# Designing a minibinder against TusB

An exposed strand poses two chemical problems for a binder. Its backbone needs hydrogen-bond partners in the right geometry, and the side chains around it need neighbours of suitable shape and polarity. On the sulfurtransferase complex subunit TusB from Saccharospirillum, the site in question was the C-terminal strand, together with nearby helices and loops bearing aromatic, aliphatic and charged residues.

Target sequence: MAFLTLTQPPTPRQLALFHVWLTSEDRLLLREDARVMIWQPNPTEAQGYIRESDAQALGGERHPDWALINDADWVEMTQQQHPVVTW

Starting minibinder, 94 residues long: YSIFELYRKKIEDYFKDRIDENGIKLKLEEEKGGNGTMRIAFGDDDGDESFDPPTISINPKTAEFLDKDTDKIIKILDAIFEDFLEEKEEEEEQ

Structure prediction before any mutation:
């Protein structure tokens, strides 16, 4: 069970690479420039997340595919779920 | 020989020919905090030692040393290598 953090929106090529290994048992967190994806459907099979603070900074509207997590949830997920990938 | 060193050797052996042929180096370090987590990335042979995304972090204590966990980690590393190689080729064409 992998935990993927995206820091930039993926190119179509990068998204194809994610499809090779991401499954519905994996998690995807939007950070940094990738947060612009919050207004679109999740393009992957992974469970989509954004930090509550990031969602609030973006005005509070988000596509329902992206669940909110707080800092404690984030720490727990990254400690319990390996590998942890940053892209 | 630690769990970290066993993982490092397995990864280095798996990628050995491809990194040598493409002027790429495998970067590995133990993350701070002392829990045994290691961070892995690729870079140019003559590049700096920074760890730029994409990167993968593995905790050998919680990630069992099972074939299933190893297979997924290798698939992810293959995808990271492919992305790095394509980015490197695009830069050279400019």
């Amino acid at each position: 069970m992998a935990f993927l953090t995206l820091t930039q929106p993926p190119t179509p090529r990068q998204l194809a690479l994610f499809h090779v290994w991401l499954t519905s048992e994996d998690r995807l967190l939007l950070r940094e420039d990738a947060r612009v994806m919050i207004w679109q459907p999740n393009p992957t099979e992974a469970q989509g997340y954004i930090r509550e603070s990031d969602a609030q900074a973006l005005g509070g509207e988000r596509h329902p595919d992206w669940a909110l997590i707080n800092d404690a949830d984030w720490v727990e997920m990254t400690q319990q779920q390996h590998p942890v990938v940053t892209w | 020989y630690s769990i970290f060193e066993l993982y490092r050797k397995k990864i280095e052996d798996y990628f050995k020919d491809r990194i040598d042929e493409n002027g790429i180096k495998l970067k590995l370090e133990e993350e701070k905090g002392g829990n045994g987590t290691m961070r892995i990335a690729f870079g140019d042979d003559d590049g700096d030692e920074s760890f730029d995304p994409p990167t993968i972090s593995i905790n050998p204590k919680t990630a069992e040393f099972l074939d299933k966990d190893t297979d997924k980690i290798i698939k992810i590393l293959d995808a990271i290598f492919e992305d790095f190689l394509e980015e490197k080729e695009e830069e050279e064409e400019q």

All structures and binding effects described here were computed by a predictive model, not measured at the bench.

In the starting model, Thr55 and Ser57 on the binder's third strand paired with the backbone of target Thr86 and Val84. The binder's second helix lay alongside, running from target Trp21 and Asp26 past Trp87 to Arg13. Each design was made from the current lead, initially this starting sequence, and compared with it. Substitutions always refer to the binder.

## The paired strand and its flanking loops

Pro53Phe/Asn59Ala gave a predicted loss and was set aside. Pro53 had rested against target Thr86 and Trp87, whereas phenylalanine found no stable partner. Ala59 traded the asparagine's packing on target His82 for a backbone hydrogen bond, and binder Asp83 let go of target Trp87. Either substitution could have been responsible.

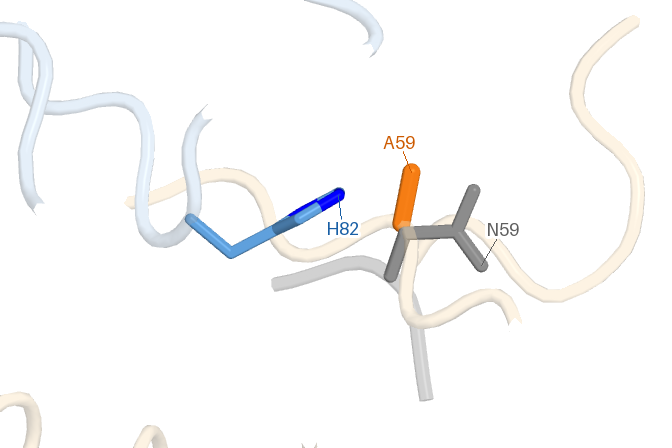
Asn59Ala beside target His82, with the old side chain in gray, the new one in orange and the target in blue. Dashes in these pictures mark polar contacts in a single prediction; the text follows the consensus of the predictions, so the two can differ.

With Thr55Ile/Lys72Arg, predicted binding was essentially unchanged, and the starting design remained the lead. Position 55 kept its backbone hydrogen bond to target Thr86, a bond that does not involve the side chain. Arg72 preserved the salt bridge to target Asp26 but lacked the lysine's hydrogen bond to the backbone of target Trp21.

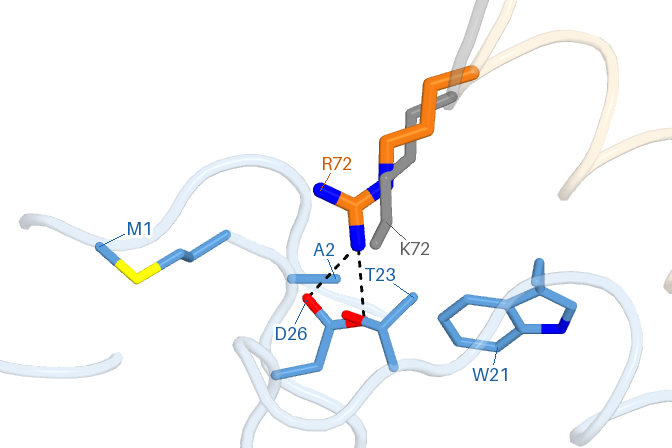
Lys72Arg among target residues including Trp21 and Asp26.

## The helix facing target Arg13 and Leu17

Glu82Arg/Glu86Leu brought neither a predicted gain nor a loss, and was not kept. Arg82 lay against target Leu17, which the glutamate had only grazed. Leu86 still touched target Arg13 but could not pair with its charge. Binder Glu90 took over that salt bridge, perhaps compensating.

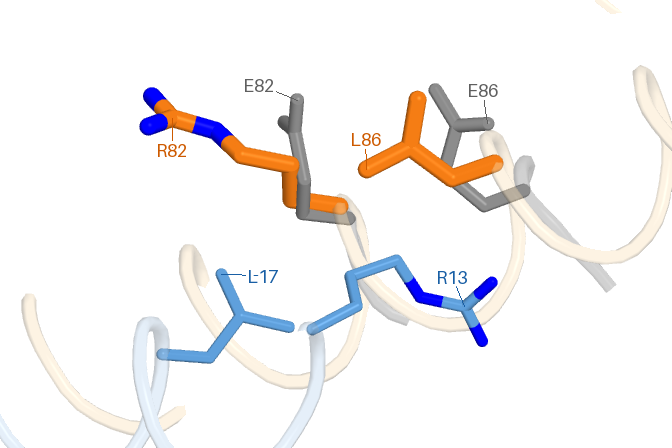
Glu82Arg and Glu86Leu opposite target Arg13 and Leu17.

Ile58Ala/Ala79Leu produced a predicted loss and was dropped. Both original residues had made only marginal contact. Ala58 had no steady partner, while the larger Leu79 reached target Val20, and the binder shifted position. Binder Phe51 and Asp52 now met target Gln14, but Pro53 left target Thr86 and Trp87, and Ile56 left target Pro83. New contacts can thus accompany a poorer overall fit.

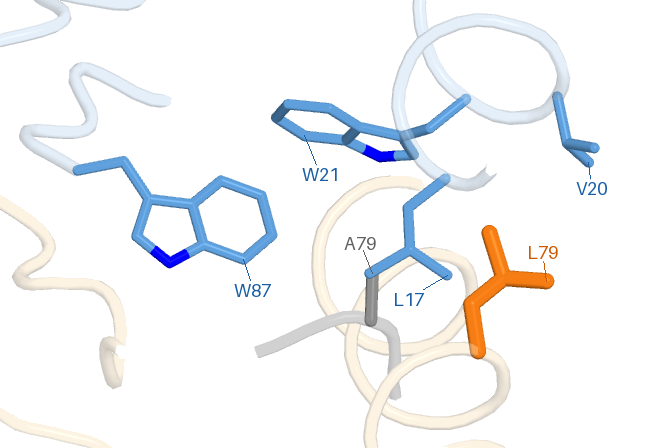
Ala79Leu near target Leu17, Val20, Trp21 and Trp87.

## Side chains along the paired strand

Pro54Leu/Thr55Ile yielded a predicted gain and became the current lead. Leu54 contacted target Val85 as well as Trp87, and Ile55 added packing against target Thr86 to its backbone bond. Binder Ser57, Asn59 and Phe65 also gained contacts with target Val84, Gln79 and His82, respectively, although binder Pro53 and Ile56 lost some packing. Leucine adopts strand geometry more readily than proline, and both new residues offer nonpolar surface, which may have seated the strand better. Thr55Ile had appeared in a neutral design earlier, hinting at a role for Leu54, but neither was tested alone.

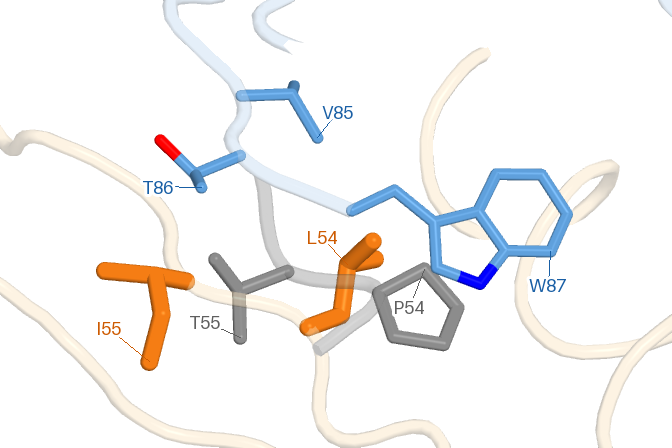
Pro54Leu and Thr55Ile along target Val85, Thr86 and Trp87.

## The helix from target His82 to Trp87

Leu54Gln/Asp69Asn caused a large predicted loss and was discarded. In the lead, Leu54 covered target Val85 and Trp87, while Asp69 hydrogen-bonded to target His82 and lay against it and Pro83. The new binder could not be placed reliably, so its contacts are unknown. A polar amide on a hydrophobic patch and the removal of a charge beside histidine are both plausible causes.

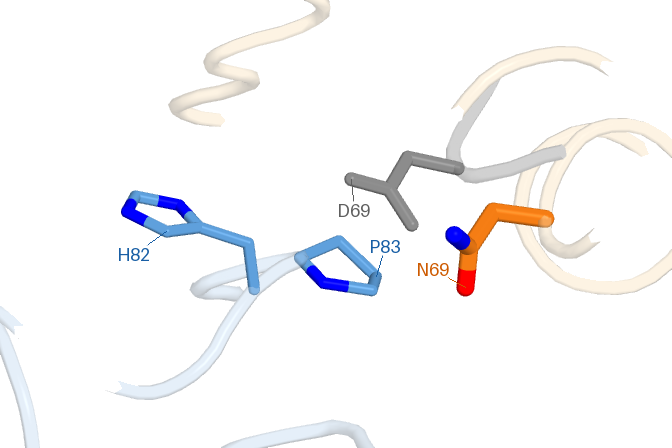
Asp69Asn at the position facing target His82 and Pro83.

A large predicted loss also followed Asp69Asn/Ile73Leu, leaving the lead in place. Asn69 still touched target His82 but made no hydrogen bond to it, and both substituted positions largely withdrew from target Pro83. Binder Lys72 also lost its packing on target Trp21. These substitutions look conservative, yet one removes a charge and the other moves a branch point, and either might disturb a close fit.

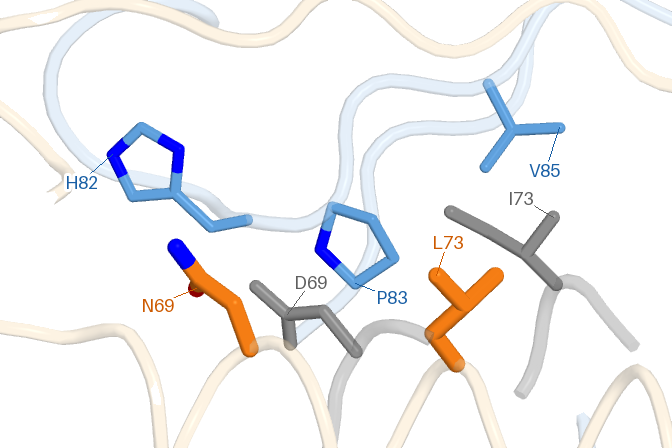
Asp69Asn and Ile73Leu near target His82, Pro83 and Val85.

Ile80Thr/Glu82Gly was rejected with a large predicted loss, and no dependable bound arrangement emerged. Ile80 had leaned on target Trp87, whereas Glu82 had no consistent contact. Threonine offers the indole ring less nonpolar surface, and glycine tends to destabilize helices, so the damage could have arisen at the interface or within the binder.

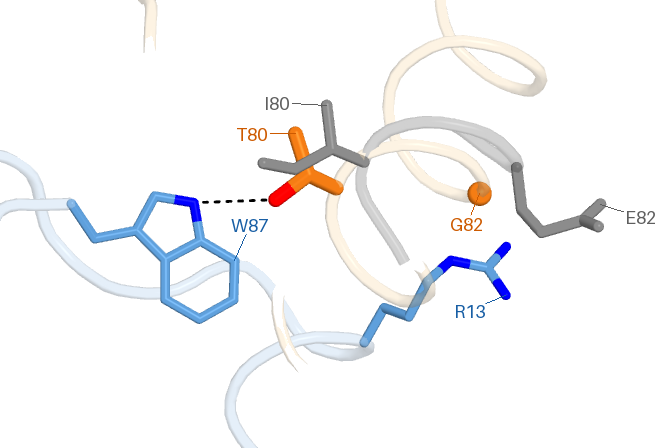
Ile80Thr and Glu82Gly with target Arg13 and Trp87.

## Around target Trp21 and the polar rim

Ile76Leu/Glu86Gln left the prediction about level and was not carried forward. Leu76 retained contact with target Trp21 and Trp87 and added Leu17. Gln86 gave up the salt bridge to target Arg13, and binder Leu54 slipped off target Val85. These effects may have cancelled, or each may have been small.

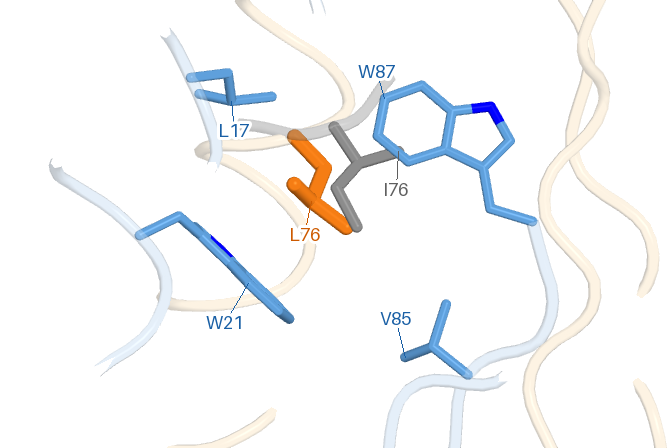
Ile76Leu amid target Leu17, Trp21, Val85 and Trp87.

Asp52Glu/Lys72Arg likewise made no appreciable predicted difference, so the lead stood. The longer Glu52 hydrogen-bonded to target Gln8, which aspartate had scarcely reached. Arg72 kept the hydrogen bonds and packing with target Trp21, lost contact with target Pro83 and formed a salt bridge with target Asp26. Exposed polar pairs compete with water, which may be why they added little here.

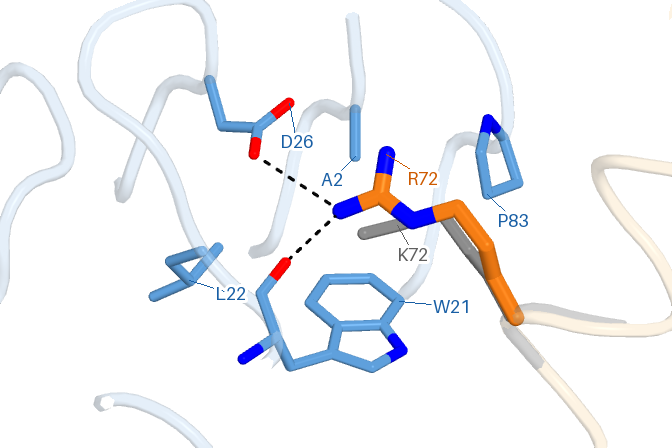
Lys72Arg with target residues including Trp21, Asp26 and Pro83.

For Asp69Ser/Asp83Gly, the result was a large predicted loss, and neither was retained. Ser69 touched target His82 without the aspartate's hydrogen bond or its contact with target Pro83. Gly83 made a backbone hydrogen bond to target Arg13, but the salt bridges to that arginine from binder positions 83 and 86 both disappeared. Every replacement of Asp69 had now fared badly, although always alongside another substitution, here a glycine within a helix.

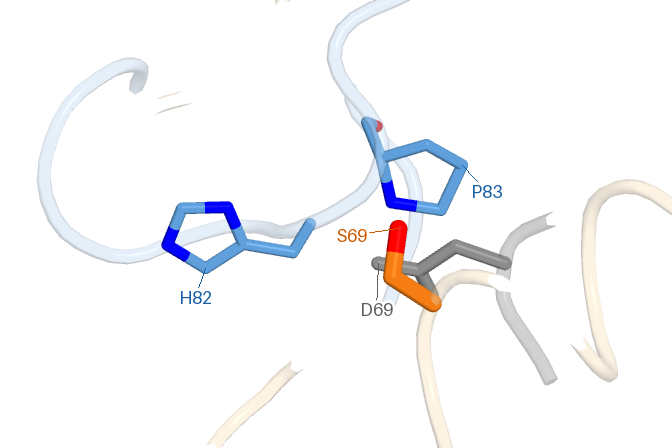
Asp69Ser next to target His82 and Pro83.

Lys72Arg/Ile76Leu delivered a predicted gain and became the current lead. Arg72 again bridged to target Asp26 while holding Trp21, and Leu76 extended its packing from the two target tryptophans to Leu17. Each substitution had previously appeared only in neutral designs, with other partners. Sitting a helical turn apart, they may have jointly improved the fit around target Trp21, though the contacts alone do not establish that.

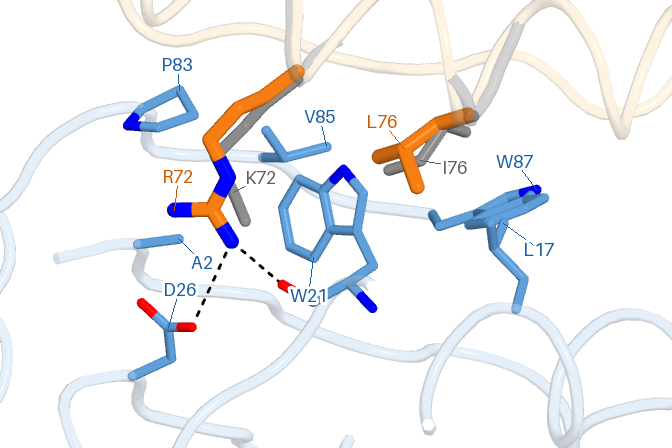
Lys72Arg and Ile76Leu with target residues including Leu17, Trp21, Asp26 and Trp87.

## The edge near target Trp87 and Arg13

Asp52Pro/Glu86Gln gave a further predicted gain, and both were carried forward. Pro52 settled against target Trp87, which the aspartate had merely brushed, and Gln86 exchanged the salt bridge to target Arg13 for a hydrogen bond. Proline packs well on aromatic rings and restricts loop motion. That makes it an attractive explanation, but its contribution was not separated from the glutamine's.

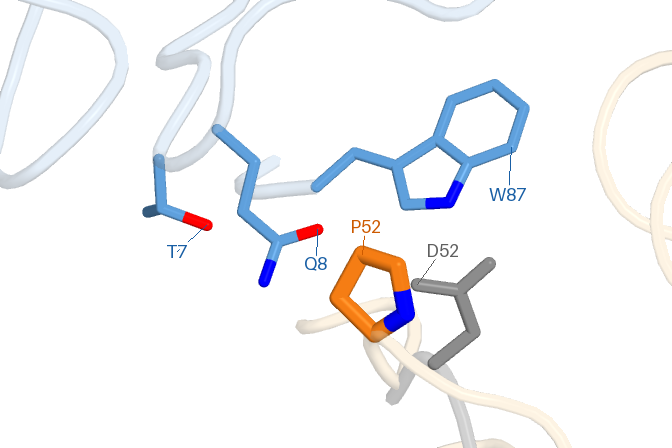
Asp52Pro near target Thr7, Gln8 and Trp87.

Ala79Leu/Asp83Tyr led to a large predicted loss and was set aside. Leu79 pressed against target Leu17 and Val20, while Tyr83 lay on target Leu17 and no longer paired with Arg13. Binder Pro52 lost its packing on target Trp87, as did Leu54 on target Val85. As in the earlier Leu79 design, extra bulk on the helix may have unsettled the strand region.

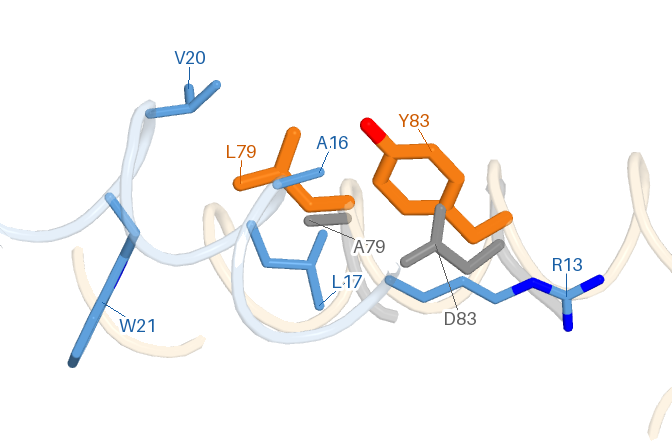
Ala79Leu and Asp83Tyr near target Arg13, Leu17 and Val20, with the old binder superimposed on the new pose.

The outcome for Ile80Ala/Asp83Tyr was another large predicted loss, and the lead stayed as it was. Ala80 hardly reached target Trp87. Tyr83 contacted target Arg13 and Gln14 and hydrogen-bonded to their backbone, but the salt bridge was gone. Both designs that shrank Ile80 and all that removed Asp83 had done poorly, so either change could account for the result.

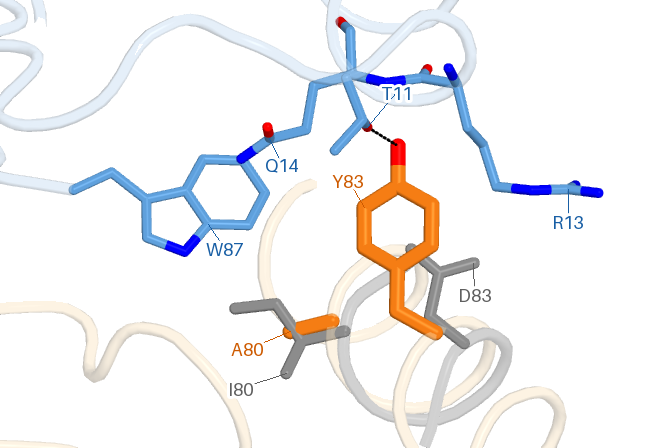
Ile80Ala and Asp83Tyr with target Thr11, Arg13, Gln14 and Trp87.

## The loop beside target His82

Thr62Ala/Leu77Ile registered a predicted loss and was not adopted. Position 62 touched target His82 before and after, and position 77 had no persistent target contact in either form. The contacts do not explain this outcome.

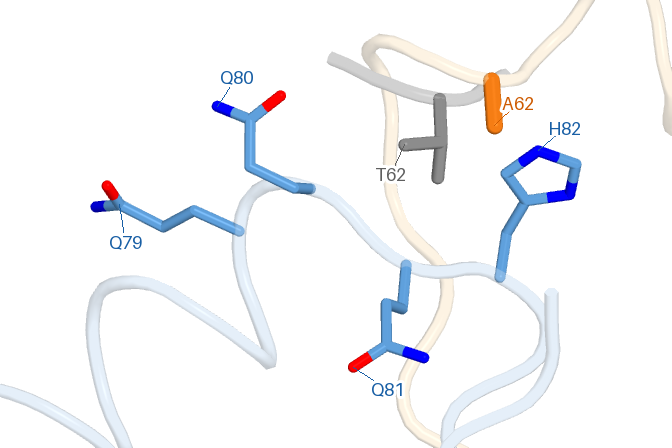
Thr62Ala beside target Gln79, Gln80, Gln81 and His82.

## The interface as a whole

The best design combined Asp52Pro/Pro54Leu/Thr55Ile/Lys72Arg/Ile76Leu/Glu86Gln. It showed a large predicted gain over the start, with a confidently modelled interface.

Final sequence: YSIFELYRKKIEDYFKDRIDENGIKLKLEEEKGGNGTMRIAFGDDDGDESFPPLIISINPKTAEFLDKDTDRIIKLLDAIFEDFLQEKEEEEEQ

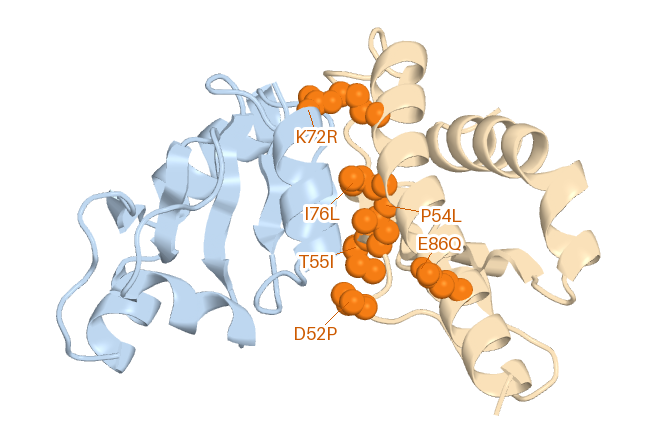
The final complex, with the target in pale blue, the binder in pale orange and side chains that differ from the start as orange spheres.

Because substitutions came in pairs, preferences at single positions remain inferences. The predictions favored a binder strand whose positions 55 and 57 paired with the backbone of target Thr86 and Val84, supported by nonpolar Pro52, Leu54, Ile55 and Ile56 over target Val85 to Trp87. On the binder helix, they favored aliphatic side chains: Ile73 on target Pro83, Leu76 among target Leu17, Trp21 and Trp87, and Ile80 on target Trp87.

Around that core, the preferred polar partners were binder Asp69 for target His82, Arg72 for target Trp21 and Asp26, and Asp83 for target Arg13. Binder position 86 was more tolerant. The predictions argued against replacing either of those binder aspartates, putting polar residues at 54 or 80, shrinking 80, enlarging Ala79, or introducing glycine into the helix.